Target, a ubiquitin-like domain of human ISG15: DEPLSILVRNNKGRSSTYEVRLTQTVAHLKQQVSGLEGVQDDLFWLTFEGKPLEDQLPLGEYGLKPLSTVFMNLRLRGG

Starting antibody Fv: VH: QVQLVQSGAEVKKPGASVKVSCKASGYTFTEYTINWMRQAPGQGLEWMGWIFVDIRKTKYADKFQGRVTFTLDTSISTAYMELSRLRSDDTAVYYCARKDNPYPVLDYWGQGTLVTVSS VL: DVVMTQSPLSLPVTLGQPASISCRSSQSLVLSGGSSYVHWYLQKPGQSPQLLIYKVSNRASGVPDRFSGSGSGTDFTLKISRVEAEDVGVYYCMQSTQSPFTFGQGTKLEIK

Co-folded model of the target and the binder:
Amino acid sequence: DEPLSILVRNNKGRSSTYEVRLTQTVAHLKQQVSGLEGVQDDLFWLTFEGKPLEDQLPLGEYGLKPLSTVFMNLRLRGG
Amino acid sequence: QVQLVQSGAEVKKPGASVKVSCKASGYTFTEYTINWMRQAPGQGLEWMGWIFVDIRKTKYADKFQGRVTFTLDTSISTAYMELSRLRSDDTAVYYCARKDNPYPVLDYWGQGTLVTVSS
Amino acid sequence: DVVMTQSPLSLPVTLGQPASISCRSSQSLVLSGGSSYVHWYLQKPGQSPQLLIYKVSNRASGVPDRFSGSGSGTDFTLKISRVEAEDVGVYYCMQSTQSPFTFGQGTKLEIK
Repeated sequence: DEPLSILVRNNKGRSSTYEVRLTQTVAHLKQQVSGLEGVQDDLFWLTFEGKPLEDQLPLGEYGLKPLSTVFMNLRLRGG
Repeated sequence: QVQLVQSGAEVKKPGASVKVSCKASGYTFTEYTINWMRQAPGQGLEWMGWIFVDIRKTKYADKFQGRVTFTLDTSISTAYMELSRLRSDDTAVYYCARKDNPYPVLDYWGQGTLVTVSS
Repeated sequence: DVVMTQSPLSLPVTLGQPASISCRSSQSLVLSGGSSYVHWYLQKPGQSPQLLIYKVSNRASGVPDRFSGSGSGTDFTLKISRVEAEDVGVYYCMQSTQSPFTFGQGTKLEIK
């Protein structure tokens, strides 16, 4: 299980690089994103190729490759 | 070997709370997830939620949201499930089980804890 | 929520004969990588559930090879090639592909 780099594009369109393992869960990736972005992990969800990622599943089930871009989506709506 | 040992049976009155413990041994507690299930007498299995031990993230089934709380004491490799505002239909055997990572498979289960709610 | 529907709910079987239990999901459980997280458990009388088959077709450690699992999409099957007395109990399918995790209603296997 080797680490790989992926990109997570935040709600402002900025991408940051994350080192992940395909055997780690989406929940663990969300914790990493929460730490970098300063947003609690229950306030966003992640998508890849248009599919919501399930917290309990390993990243590898979604077909991520080096430098794949995962999208951060906020649950809160303005006004 | 992997073992999950739960606390003993409890009898409670409606409106009370119960806290069930689940002590893990034989593996690195922080590397796995603990799931909670229950089984009413003569009925099937019902998932209540999970807790990731390392990051302390919880997920509760909607039916129990607001009444159930999962907590941990990692110093003694123990998970807890507390269910509040008990009703007679909460009478059940409550189970903890270990979820393997990276696969969401419940591979080892505790022996179960009977909680009886009666007036 | 994904509903898991088992059939039959009661299964009387003659010793030594095969048995088959069906489990259907209300939604497809196939992930991008081709996996489905559908598992089978046996709850023997008076015991906690024990894992038999995980991820559709993989036998858990110590489970005899007379147990096999198969399926894809929405249809999953547990087969016992020759039923033995120790196989008595209630069988549950369970999916952990989507939250919340859900169990089938159970199939009570009895020796007739």

The heavy chain faces the target's T23, T25, A27, H28, D41 and D55, while the light chain lies along E54, Q56, L57, E61 and Y62. Antibody residues carry H: or L: and target residues have no prefix; numbering runs sequentially along each chain. All structures and outcomes here are computed from the predicted interface rather than measured. Each trial starts from the best design so far and is compared with it, and only improvements carry forward.

## Trial 1

H:P102 rests on T23 and P58, and the L:S99 backbone hydrogen-bonds to E54. What do H:P102L and L:S99T do?

They are predicted to boost binding slightly, and both stay. Leucine retains T23 and threonine keeps the backbone bond. The gain may come from neighbors: H:K99 now bonds to the Q56 backbone, H:N101 meets T25, and L:Q98 meets E54.

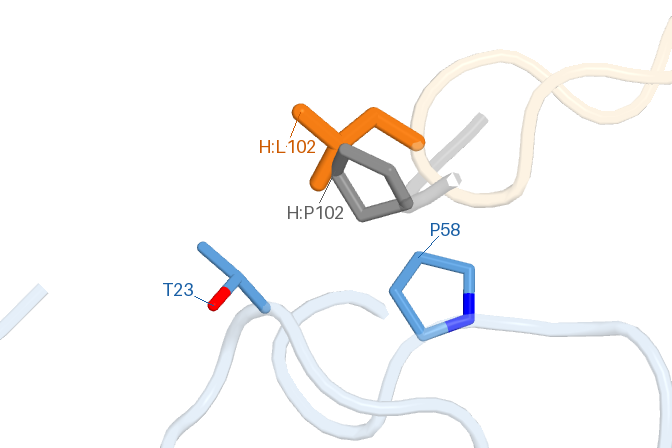
H:P102L beside T23 and P58, with the old side chain gray, the new one orange and target residues blue. Here and below, any dashes link polar atoms that lie close in one sampled model; only those that persist from model to model count as bonds in the text.

## Trial 2

H:P104 touches L57 and L:F101 lies against Q56. How do H:P104L and L:F101R fare?

The pair is predicted to diminish binding greatly. No reliable pose emerges, so contacts cannot explain the loss, though burying arginine's charge could be costly.

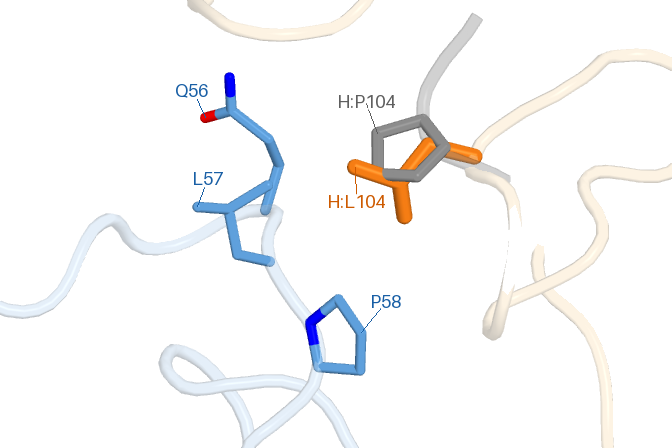
H:P104L near Q56, L57 and P58.

## Trial 3

L:S32 grazes K51, E61 and Y62, while L:Y37 touches L57 and hydrogen-bonds to E61. What follows from L:S32P and L:Y37F?

Predicted binding is essentially unchanged, so neither stays. Proline settles against K51 and Y62, and phenylalanine keeps tyrosine's packing without its hydrogen bond. Gains and losses may cancel.

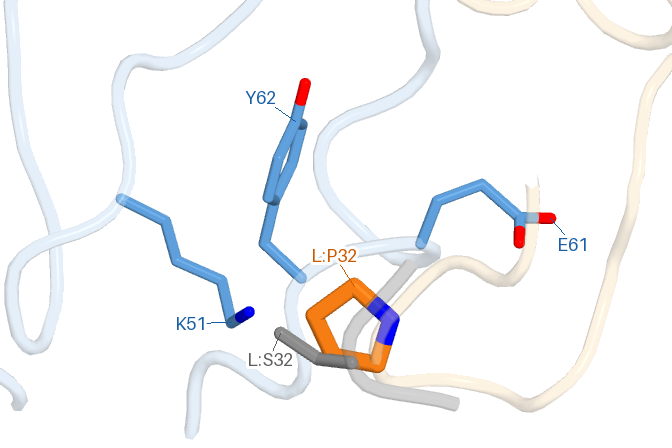
L:S32P near K51, E61 and Y62.

## Trial 4

H:F52 covers T25, A27 and H28, and H:L102 touches T23. What happens with H:F52H and H:L102G?

Binding is predicted to diminish sharply, and the pose is uncertain. Both mutations remove hydrophobic surface, so either could be responsible.

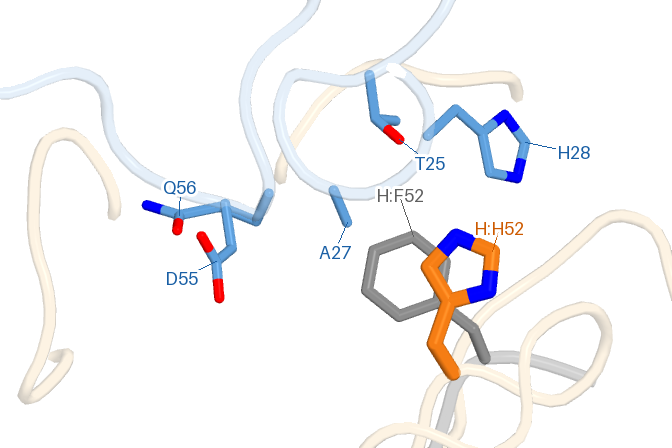
H:F52H near T25, A27 and H28.

## Trial 5

H:K99 bonds to the Q56 backbone, while L:Y37 touches L57 and bonds to E61. What about H:K99N with L:Y37I?

This pair is predicted to boost binding and is kept. Asparagine has no stable target contact, isoleucine touches E61, and H:F52 reaches Q56. Hydrogen bonds are lost, including that from L:T97 to Q56, so the contacts do not readily explain the gain.

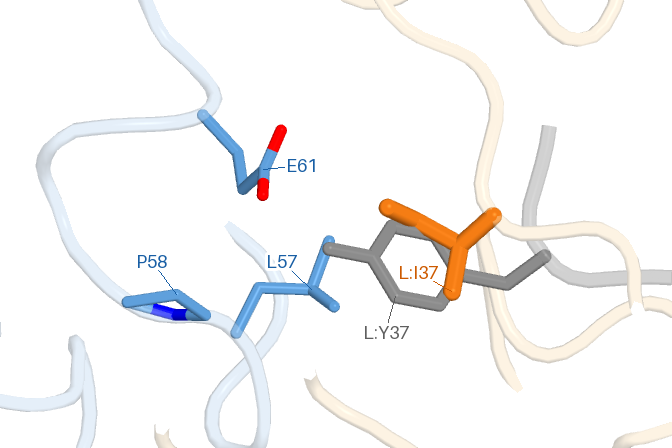
L:Y37I near L57, P58 and E61.

## Trial 6

H:P104 rests on L57 and P58, and L:S32 now touches Y62 and bonds to its backbone. What do H:P104A and L:S32P do?

Together they are predicted to diminish binding greatly. Proline meets K51 and Y62, but alanine makes no lasting contact, H:N101 leaves T25 and H:L102 leaves T23. In this setting, the combination seems to loosen CDR-H3.

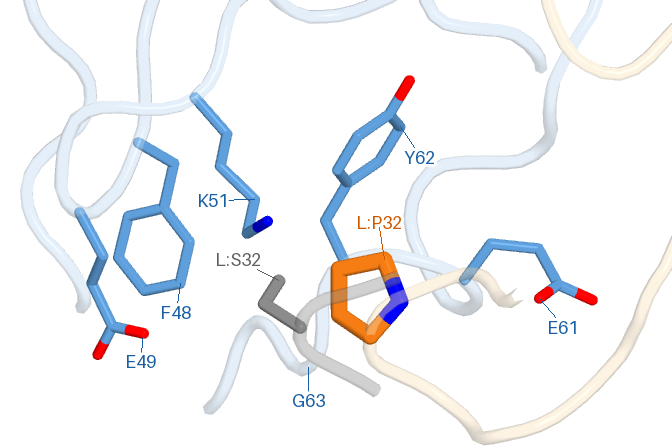
L:S32P near K51, E61 and Y62.

## Trial 7

H:F52 spans T25, A27, H28 and Q56, and L:Q98 touches E54. How do H:F52H and L:Q98K fare?

They are predicted to diminish binding severely, leaving no dependable pose. Suspicion falls again on replacing phenylalanine with a more polar ring, although that mutation is not isolated.

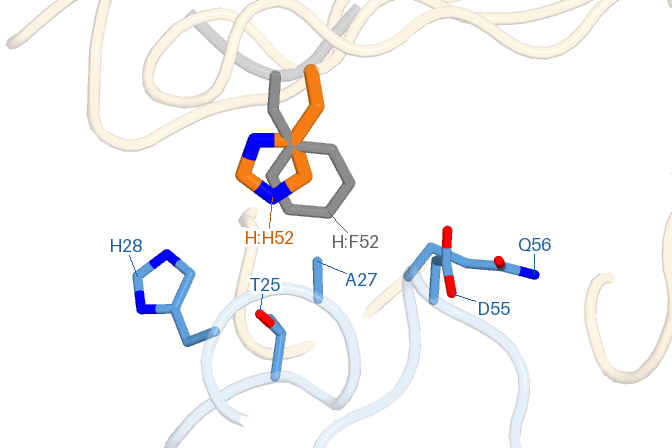
H:F52H near T25, A27, H28 and Q56.

## Trial 8

H:N101 touches T25 and L:I37 touches E61. What comes of H:N101G with the reversion L:I37Y?

Predicted binding diminishes steeply. Tyrosine recovers its E61 bond, but glycine loses T25, and H:K57 loses its salt bridge to D55. Since earlier designs accommodate tyrosine, added flexibility from glycine is the likelier cause.

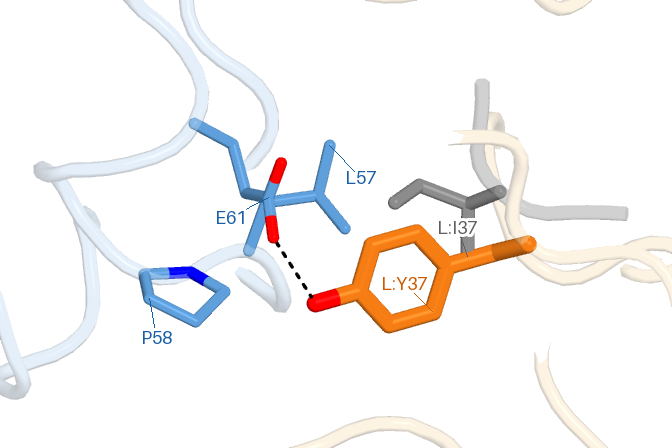
L:I37Y near L57, P58 and E61.

## Trial 9

H:F52 sits on T25, A27, H28 and Q56, and L:K55 forms a salt bridge with E61. What do H:F52S and L:K55H do?

They are predicted to diminish binding greatly, and the antibody cannot be placed reliably. Losing the aromatic ring, the positive charge or both could account for this.

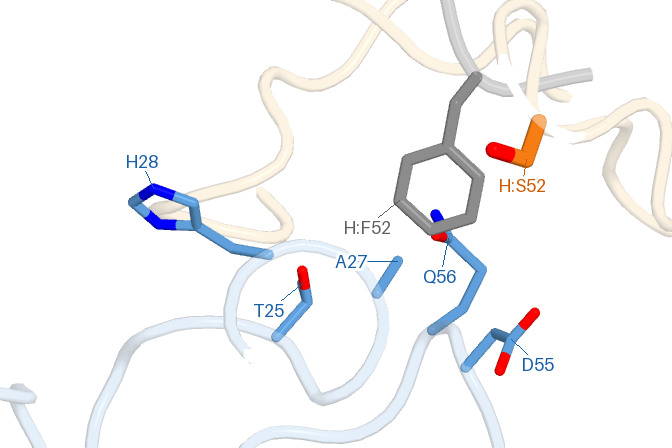
H:F52S near T25, A27, H28 and Q56.

## Trial 10

L:G33 bonds to E61, backbone to backbone. What does L:G33R do alone?

Predicted binding holds about level, so glycine stays. Arginine lies against E61 and G63 without a salt bridge, and that packing may merely offset the lost backbone bond.

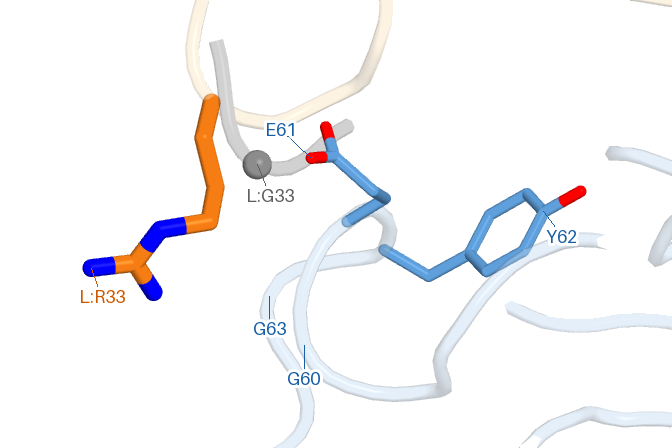
L:G33R near E61 and G63.

## Trial 11

L:L31 contacts L57, E61 and Y62, and L:S35 hydrogen-bonds to E61. What happens with L:L31K and L:S35H?

Binding is predicted to diminish drastically, with no trustworthy pose. Despite the acidic E61 nearby, lysine may suit the nonpolar surface of L57 poorly, or histidine may crowd the site.

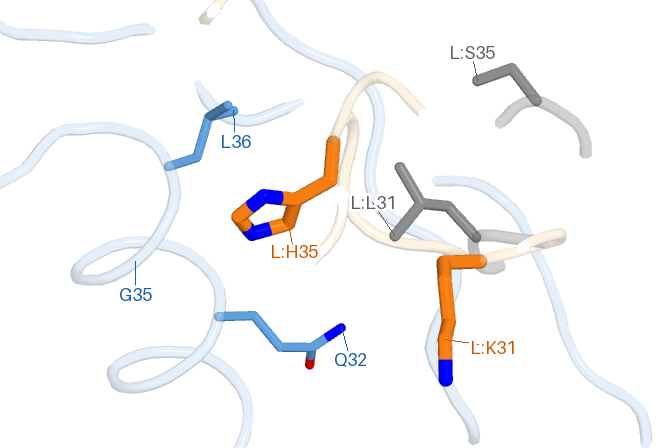
L:L31K and L:S35H near target Q32, G35 and L36, with the old binder laid onto the new pose.

## Trial 12

H:P104 rests on L57 and P58, and L:G33 bonds to the E61 backbone. How do H:P104A and L:G33S fare?

They are predicted to boost binding, and both carry forward. Alanine only brushes Q56 and L57. Serine keeps the backbone bond and adds packing and a side-chain hydrogen bond to E61, whose backbone also bonds to L:S32. This closer hold on E61 probably explains the gain.

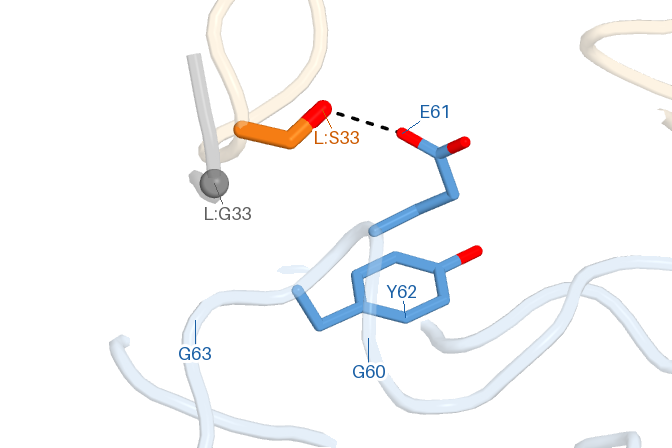
L:G33S near G60, E61, Y62 and G63.

## Trial 13

H:K57 forms salt bridges with D41 and D55 but lies near the positive K30. The L:T97 backbone bonds to Q56. What do H:K57N and L:T97K do?

The pair is predicted to diminish binding greatly. L:K97 keeps the backbone bond, while asparagine only hydrogen-bonds to D41. The lost salt bridges likely outweigh any relief from K30.

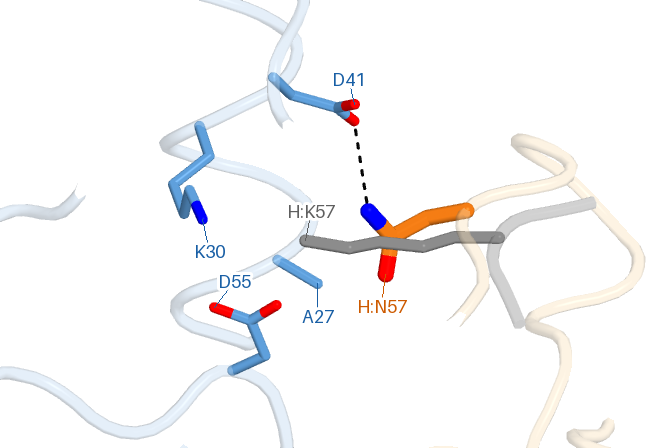
H:K57N near K30, D41 and D55.

## Trial 14

L:L31 lies against L57 and E61, and the L:S96 backbone bonds to Q56. What about L:L31H with L:S96H?

Predicted binding diminishes sharply, and the pose is unresolved. A polar replacement for L:L31 is again suspect, but extra bulk beside Q56 could also matter.

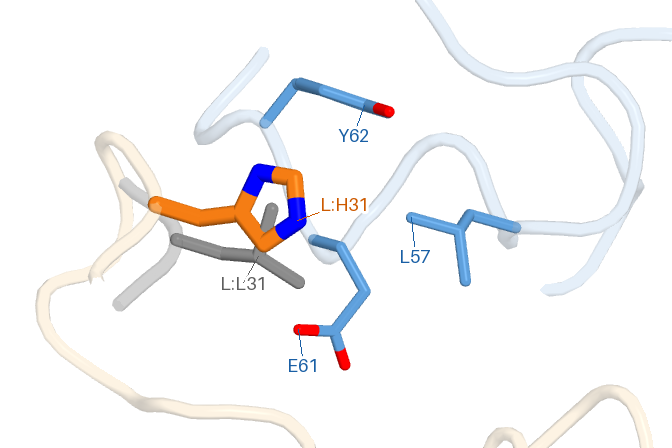
L:L31H near L57, E61 and Y62.

## Trial 15

H:K57 pairs with D41 and D55, while L:S32 bonds to the E61 backbone and touches Y62. What follows from H:K57H and L:S32K?

They are predicted to diminish binding greatly. Histidine hydrogen-bonds to both aspartates and L:K32 forms a salt bridge with E49, but heavy-chain contacts with T23 and T25 disappear. Histidine, being mostly neutral, is probably a weak substitute for lysine.

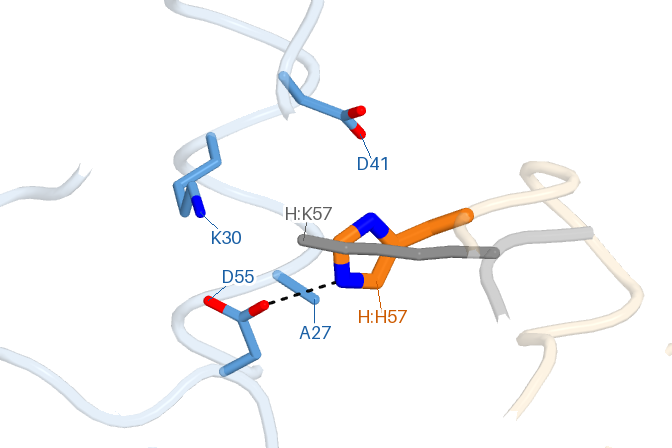
H:K57H near A27, D41 and D55.

## Trial 16

L:S32 still bonds to the E61 backbone and touches Y62. What does L:S32P do alone?

It is predicted to boost binding and is kept. Proline gives up the backbone bond but fits against K51 and Y62, perhaps also stiffening the loop. This design differs from that of trial 6 only by L:G33S, so that serine appears to make the combination favorable.

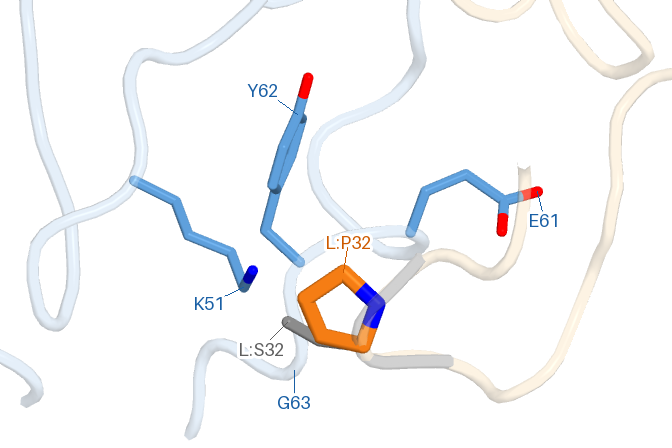
L:S32P near K51, E61 and Y62.

## Trial 17

H:L102 touches T23, and L:T99 skims E54 and Q56. How do H:L102Y and L:T99S fare?

Binding is predicted to diminish greatly. Tyrosine bonds to the T23 backbone and reaches P58, and serine's backbone bonds to E54. However, H:K57 loses its D55 salt bridge, H:N101 leaves T25 and L:T97 loses its Q56 bond. The larger ring may shift the interface.

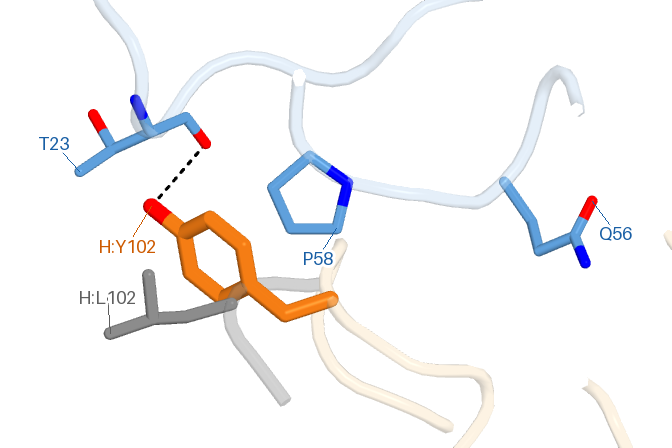
H:L102Y near T23, Q56 and P58.

## Trial 18

H:A104 brushes Q56 and L57, and L:S35 now only grazes E61. What happens with H:A104L and L:S35D?

The pair is predicted to diminish binding. Leucine makes fuller contact with Q56 and L57, but aspartate puts a negative charge against E61, making repulsion the likely cost.

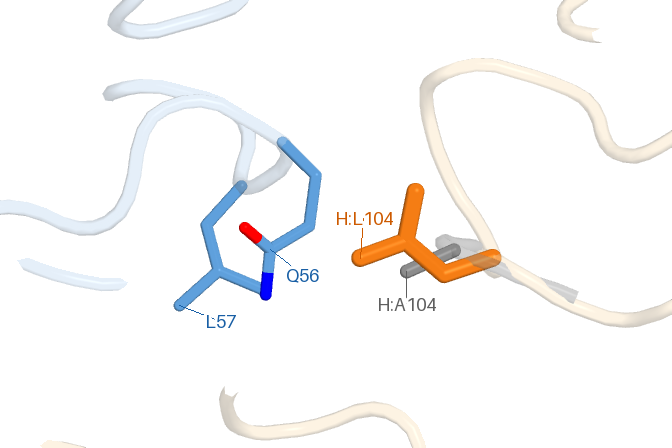
H:A104L near Q56 and L57.

## Trial 19

L:P32 rests on K51 and Y62, and L:F101 on Q56. What do L:P32T and L:F101Q do?

Predicted binding scarcely changes, and neither is kept. Threonine bonds to K51 and the E61 backbone, and L:T99 gains bonds to E54 and Q56. These may compensate for glutamine's faint contact with Q56.

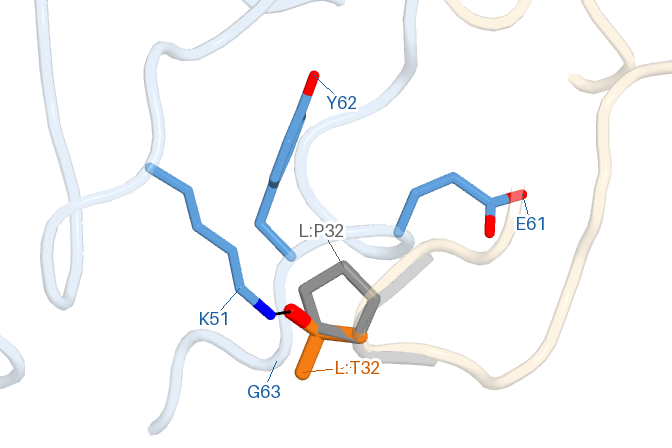
L:P32T near K51, E61 and Y62.

## What the predictions favor

The best design overall comes from trial 16: VH: QVQLVQSGAEVKKPGASVKVSCKASGYTFTEYTINWMRQAPGQGLEWMGWIFVDIRKTKYADKFQGRVTFTLDTSISTAYMELSRLRSDDTAVYYCARNDNLYAVLDYWGQGTLVTVSS VL: DVVMTQSPLSLPVTLGQPASISCRSSQSLVLPSGSSIVHWYLQKPGQSPQLLIYKVSNRASGVPDRFSGSGSGTDFTLKISRVEAEDVGVYYCMQSTQTPFTFGQGTKLEIK

It carries H:K99N, H:P102L, H:P104A, L:S32P, L:G33S, L:Y37I and L:S99T, which together are predicted to boost binding greatly over the start. Its interface is modelled with confidence.

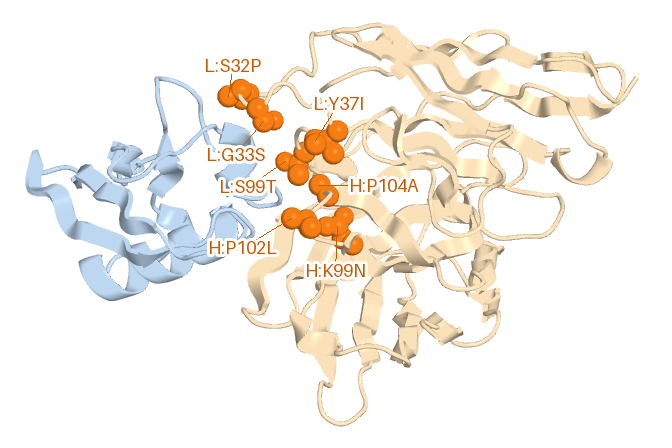
The final complex, with the target pale blue, the binder pale orange and mutated side chains as orange spheres.

On the heavy chain, the predictions favor a nonpolar aromatic ring at H:52 over T25, A27 and H28, and a positive side chain at H:57 between D41 and D55. H:W50 and H:D54 also contact D55 and H28, respectively, though neither is varied. CDR-H3 does best when H:N101 stays on T25 and H:L102 on T23.

On the light chain, they favor a hydrophobic L:L31 against L57, a small hydrogen-bonding L:S33 and a positive L:K55 at E61, and, with that serine present, L:P32 against K51 and Y62. The backbones of L:S96 and L:T97 hold Q56.

Most mutations come in pairs, so these preferences are largely inferred. The predictions disfavor polar replacements for H:F52 or L:L31, loss of charge at H:57, an acid beside E61, and new contacts gained at the expense of those with T25 and D55.